Q: The target is recombinase RecA from Actinomycetes.

Target sequence: MTDNIDDIPNDGTVSGGDQNTDVRELADVPSVEVISRAAVMLMSSAAEKLGLSDADPDSSPHRDLDEARRVITALAGLVTASIEYLGPHAGPIREGLQALQRAFREASSHPDEPGKGPGEKYTGPVY

Starting minibinder: MDAEEARRRFRESDSVWGKIFGGQFEVFYRFLEKTDSEQEREEYSAVLEMLADMLREYLRRNQ

Here is the predicted structure of the unmutated complex.
Amino acid sequence: MTDNIDDIPNDGTVSGGDQNTDVRELADVPSVEVISRAAVMLMSSAAEKLGLSDADPDSSPHRDLDEARRVITALAGLVTASIEYLGPHAGPIREGLQALQRAFREASSHPDEPGKGPGEKYTGPVY
Amino acid sequence: MDAEEARRRFRESDSVWGKIFGGQFEVFYRFLEKTDSEQEREEYSAVLEMLADMLREYLRRNQ
């Protein structure tokens, strides 16, 4: 029982759950976390493509509405495909998506009809 | 900016940036609070720091 103190990590390392000091193997990351990280990446890209990092988004050199539409559509697809697996985490991702859809509409000189904006075939109309 | 200060700024922000990312910051903050794994703590902290850096850069650009 005891002592095999050499079997107890002498540096206090917990042997059940921790691998090492590097990042976890991807195979060990729960899908909820993988999907949440992917959503953050898509949201970040969309925000930059809308020019939202600049004080005047309409003049931002990063603004590219064709790219923003593609990324927002991909995010909407991700949310819709994974919503039943996300549980309580679905709401925060959906809120970010909706904010991006509204920002896209505000950035457009000729906004899409409701239901025709990026991702709205998945989410329904965003006004 | 440390995670608690960033959390406060996200909560207080009524900017478009806060509306897009505030929910995700809160999700990963709660992941950090619940884990007792050092490796997971490091990984969640990295996400939170990335989001905090993005907010700091946004605020700098929008001065």

A: All the structures and binding effects discussed here are predictions, not measurements.

Q: What does Ile20Gln do to the binder?

A: It ranks far lower than the parent sequence, meaning the best design so far. Ile20, on the binder's second helix, rests against the target's Met43, Ala99 and Leu100. With glutamine, the binder has no reliable placement, probably because a polar amide suits that nonpolar patch poorly.

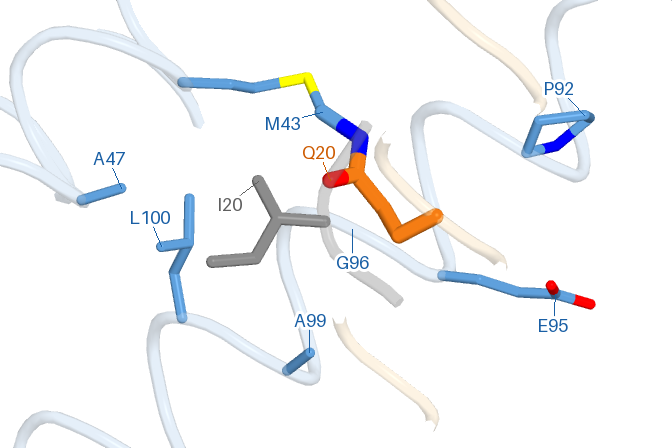
Ile20Gln is shown with the old side chain gray, the new one orange, and target residues, including Met43, Ala99 and Leu100, blue. In every panel, a dashed line is a polar contact in that particular model; a bond that most other predictions lack is treated as absent in the text.

Q: What about Lys19Phe, Tyr44Trp and Arg61Asn together?

A: This variant comes out far behind in the prediction. In the parent sequence, Lys19 grazes the target's Glu95, Gly96 and Ala99. On the third helix, Tyr44 hydrogen-bonds to target Glu33, and Arg61 touches target Ser53. The variant's pose is uncertain, and no single edit can be blamed.

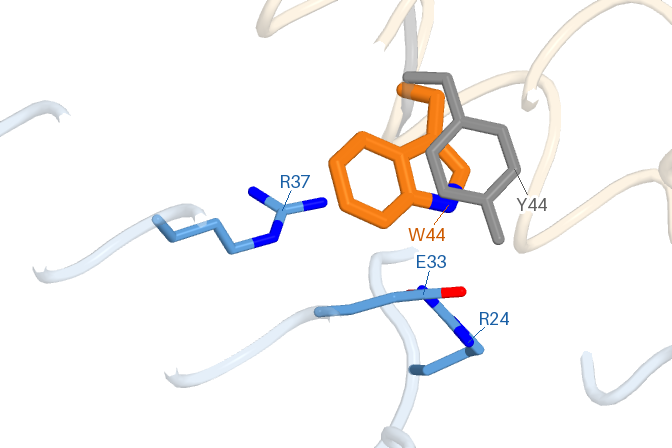
Tyr44Trp is overlaid on the parent pose near target Arg24, Glu33 and Arg37.

Q: And Tyr44Phe alone?

A: It is computed to be strongly unfavorable. Phenylalanine keeps the ring but lacks the hydroxyl that bonds to target Glu33, and no dependable complex emerges. That hydrogen bond may help hold this arrangement together.

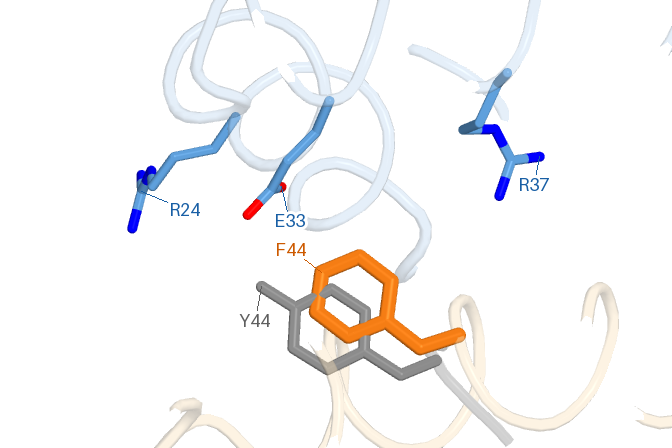
Tyr44Phe appears with target Arg24, Glu33 and Arg37.

Q: How does Phe28Asn fare?

A: It ranks far lower. Phe28, on the second helix, lies against the target's Ser36 and Arg37. Small, polar asparagine probably cannot cover that stretch of helix, though its own contacts remain unresolved.

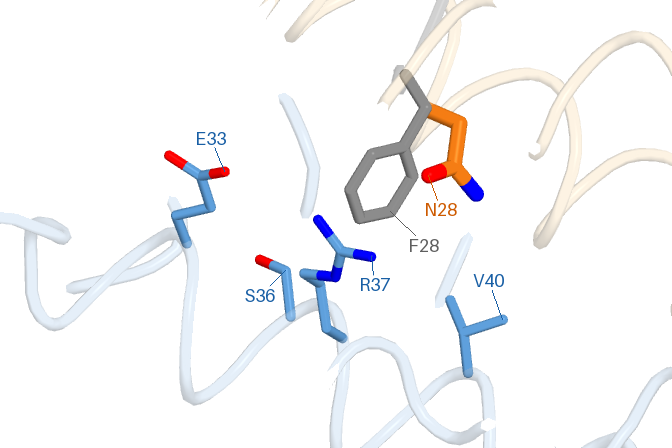
Target Glu33, Ser36, Arg37 and Val40 are drawn around Phe28Asn.

Q: What happens with Phe21Gln?

A: The variant falls far behind in the prediction. The Phe21 ring, also on the second helix, covers target Met43, Ser44 and Ala47. Glutamine leaves the docking uncertain, suggesting that a flexible amide cannot replace a broad hydrophobic face.

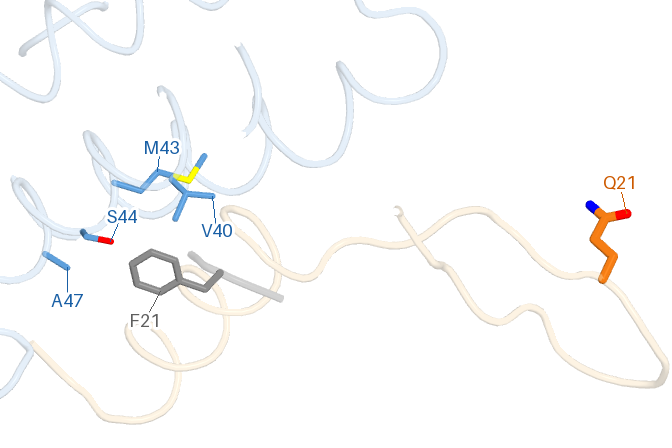
Phe21Gln is laid onto the parent pose beside target Met43, Ser44 and Ala47.

Q: What about Phe28Leu?

A: This edit is computed to be very unfavorable. Leucine remains hydrophobic, yet without the ring against target Ser36 and Arg37, the binder finds no convincing position. Size or shape seems to matter here as well.

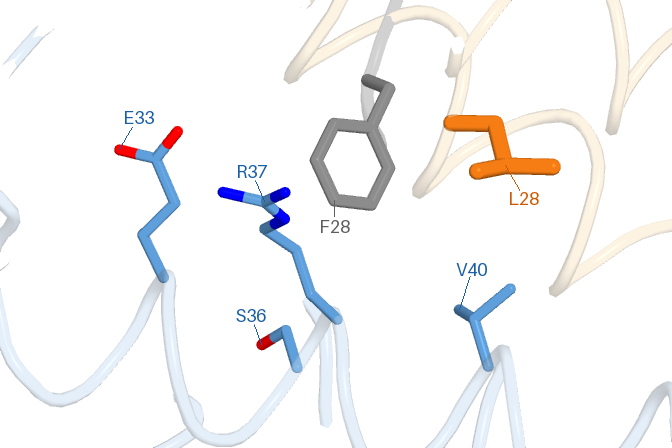
Phe28Leu is shown with target Ser36, Arg37 and Val40.

Q: How does Glu40Tyr compare?

A: It ranks lower. Glu40, on the third helix, forms a salt bridge with target Arg24. Tyrosine gives up the negative charge, a plausible cause, although the resulting complex is too uncertain to interpret.

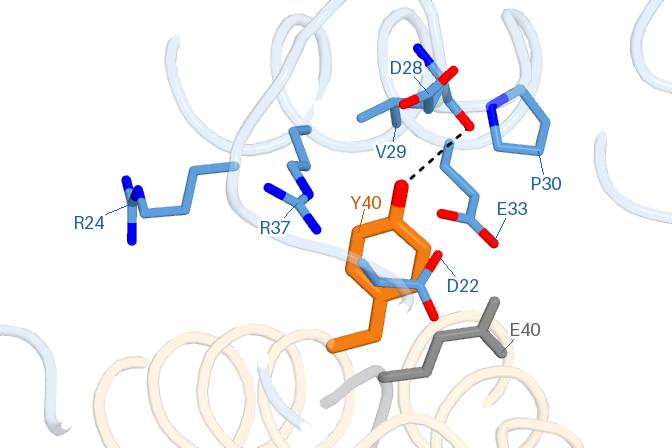
Glu40Tyr appears among target residues including Arg24, Pro30 and Glu33.

Q: What if Phe21Pro, Glu43Ser and Tyr44Ala are combined?

A: They come out far behind in the prediction. The edits remove the ring against target Met43, Ser44 and Ala47, a salt bridge to target Arg24, and the hydrogen bond to target Glu33. Proline also tends to disrupt helices. No trustworthy pose remains, and these possible costs cannot be separated.

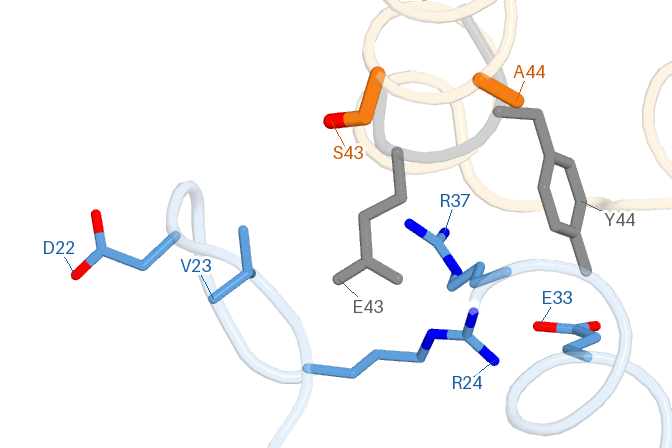
Glu43Ser and Tyr44Ala are overlaid on the parent pose near target Val23, Arg24 and Glu33.

Q: And Phe28His?

A: It ranks far lower, so the starting design remains the parent sequence. Histidine offers a flat ring, but no clear binding mode results. Taken with asparagine and leucine, this suggests that the surface at target Ser36 and Arg37 favors a ring that is both large and nonpolar.

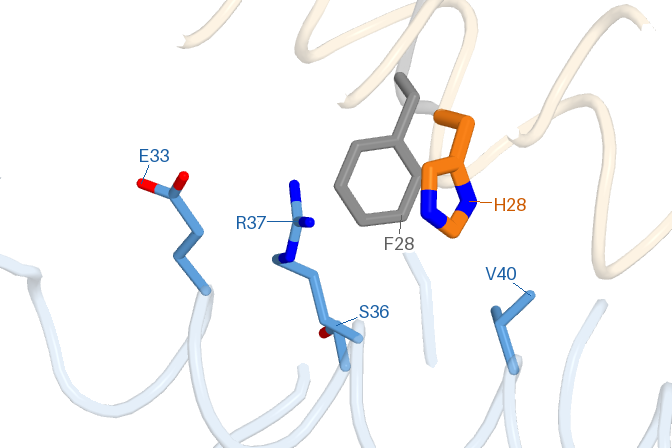
Phe28His is drawn beside target Ser36, Arg37 and Val40.

Q: What does Gln39Val do?

A: It comes out ahead in the prediction and joins the parent sequence. Gln39, on the third helix, touches target Asp22, Val23 and Arg24 and hydrogen-bonds to the backbone of the first two. Valine gives up those bonds and sits against target Thr21, Val23 and Arg24. In this pose, compact nonpolar packing may be worth more than hydrogen bonds that water could also supply.

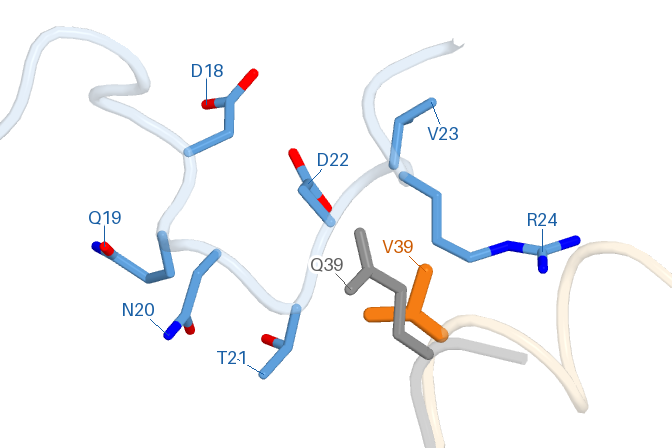
Gln39Val is shown with target Thr21, Asp22, Val23 and Arg24.

Q: How about Trp17Leu, Lys19Arg and Glu57Arg?

A: The variant ranks about level and is not kept. Trp17 reaches target Ala47, Leu52 and Ser53, whereas leucine retains only Leu52. Arg19 skims the target much as lysine does. Glu57 has no consistent partner, but Arg57 forms a salt bridge with target Glu48 and touches Ser53. The binder's Arg61 also moves its hydrogen bond from the backbone of target Ser53 to that of Ala55. Gains and losses may cancel.

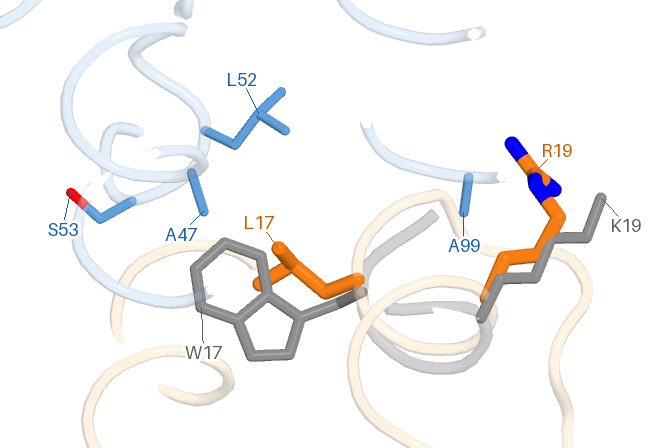
Trp17Leu and Lys19Arg appear with target Ala47, Leu52, Ser53 and Ala99.

Q: What is the effect of Met54Leu?

A: It is computed to be unfavorable, and the parent sequence stays. Either side chain at this third-helix position only brushes target Ser44, and the binder's Arg61 gains a salt bridge with target Asp54. These contacts do not explain the decline.

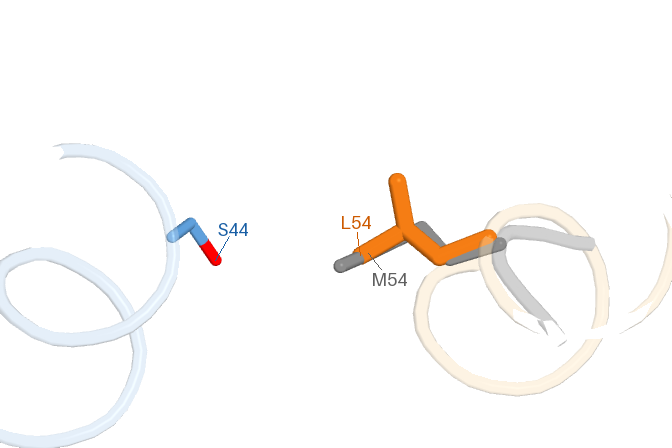
Met54Leu is drawn next to target Ser44.

Q: And Val27Met?

A: That one ranks far lower. Val27, on the second helix, rests on target Pro92, while methionine extends to target Ser36, His89 and Ile93. Despite the wider reach, its bulk may keep the helices from settling together.

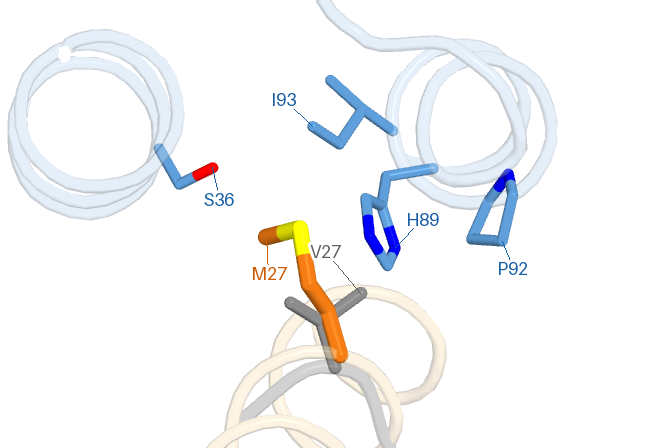
Val27Met is shown among target Ser36, His89, Pro92 and Ile93.

Q: What happens with Val27Gly, Val39Gln and Met54Leu together?

A: This variant comes out far ahead in the prediction and becomes the parent sequence. The binder shifts on the target. Gly27 keeps only a trace of valine's contact with target Pro92, the restored Gln39 meets target Pro30 instead of Thr21, Val23 and Arg24, and Leu54 now settles against target Ser44.

Elsewhere, the binder's Phe28 moves from target Ser36 and Arg37 to His89 and Pro92. Its Gln24 leaves target Val40 and hydrogen-bonds to the Pro92 backbone. Removing bulk at position 27 may permit this new fit, but no edit can be credited alone. Met54Leu is unfavorable by itself and Val39Gln undoes an earlier gain, so context appears to matter.

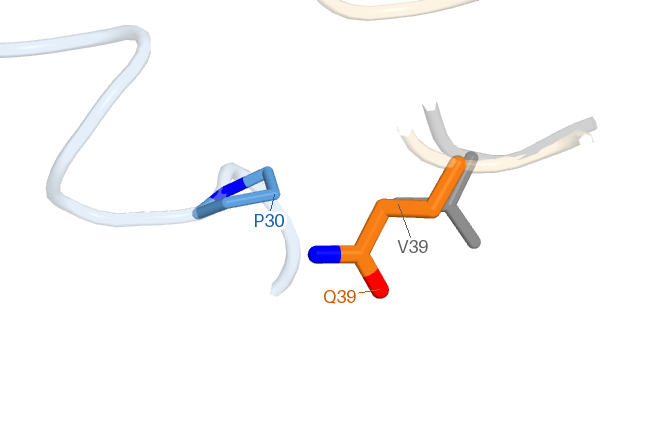
Val39Gln appears beside target Pro30, with the old binder laid onto the new pose.

Q: How does Gln24Val fare?

A: It ranks higher and is carried forward. Valine keeps this second-helix position against target Met43 and Pro92 while losing the backbone hydrogen bond, and it probably matches those nonpolar neighbors better. The binder's Phe31 moves from target Pro88 to His89, which binder Phe28 leaves. Binder Tyr44 gains a hydrogen bond to that histidine, and binder Glu43 meets target Glu33.

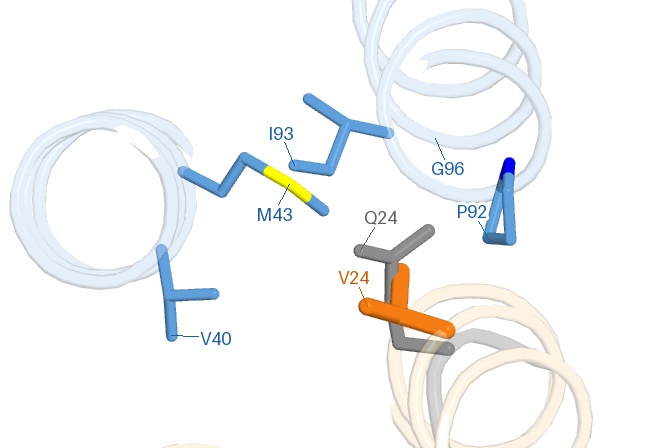
Gln24Val is drawn with target Val40, Met43, Pro92 and Ile93.

Q: What about Phe21Asn?

A: It is computed to be strongly unfavorable. Where phenylalanine spans target Met43, Ser44 and Ala47, asparagine makes no lasting contact, and the binder's Val24 loses target Pro92. As with glutamine, the result suggests that the ring anchors this helix.

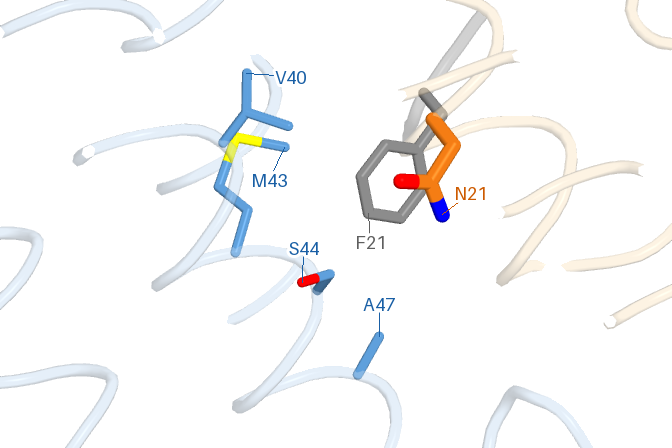
Phe21Asn is shown near target Met43, Ser44 and Ala47.

Q: And Asn62Met?

A: It comes out about even in the prediction and is not adopted. Asn62, at the end of the third helix, hydrogen-bonds to the backbone of target Ser53 and Ala55. Methionine instead lies along the same loop, touching Ser53, Asp54 and Ala55, apparently a fair exchange.

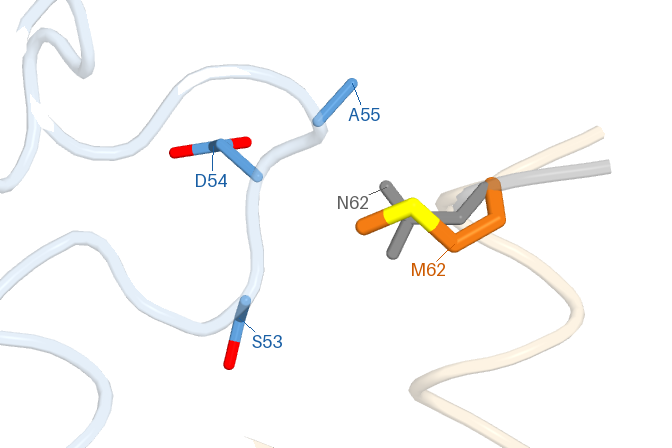
Asn62Met appears beside target Ser53, Asp54 and Ala55.

Q: Which design ranks highest overall?

A: The one carrying Gln24Val, Val27Gly and Met54Leu, with position 39 back at glutamine. It ranks far higher than the start, and its interface is predicted with confidence.

Its sequence is: MDAEEARRRFRESDSVWGKIFGGVFEGFYRFLEKTDSEQEREEYSAVLEMLADLLREYLRRNQ

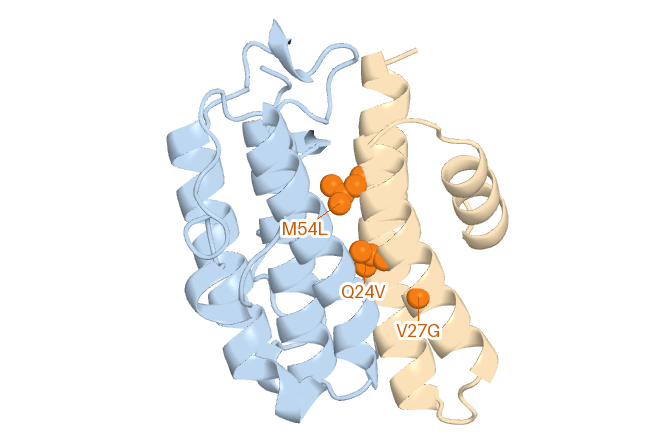
The whole complex shows the target in pale blue and the binder in pale orange, with side chains that differ from the start as orange spheres.

Q: What does this target want from a binder?

A: The predictions favor a hydrophobic face on the second helix. Ile20 meets target Ala99 and Leu100, the Phe21 ring covers target Met43, Ser44 and Ala47, and compact Val24 fits against target Met43 and Pro92. Phe28 ends up on target Ser36 and Ile93, and Phe31 on target His89 and Pro92, while Val16 and Trp17 reach target Leu52. Position 27 appears best kept small, although glycine appears only in combination with other edits.

The third helix adds packing from Met50, Leu51 and Leu54 along the target helix bearing Val40 and Ser44, with polar contacts on either side. Tyr44 hydrogen-bonds to target His89, and Arg61 pairs with target Glu48 and Asp54. Position 62 accepts asparagine or methionine.

The predictions argue against polar replacements at binder positions 20 and 21 and a long side chain at 27. In the starting pose, at least, they also disfavor shrinking Phe28, removing the Tyr44 hydroxyl, or replacing charged Glu40 with tyrosine.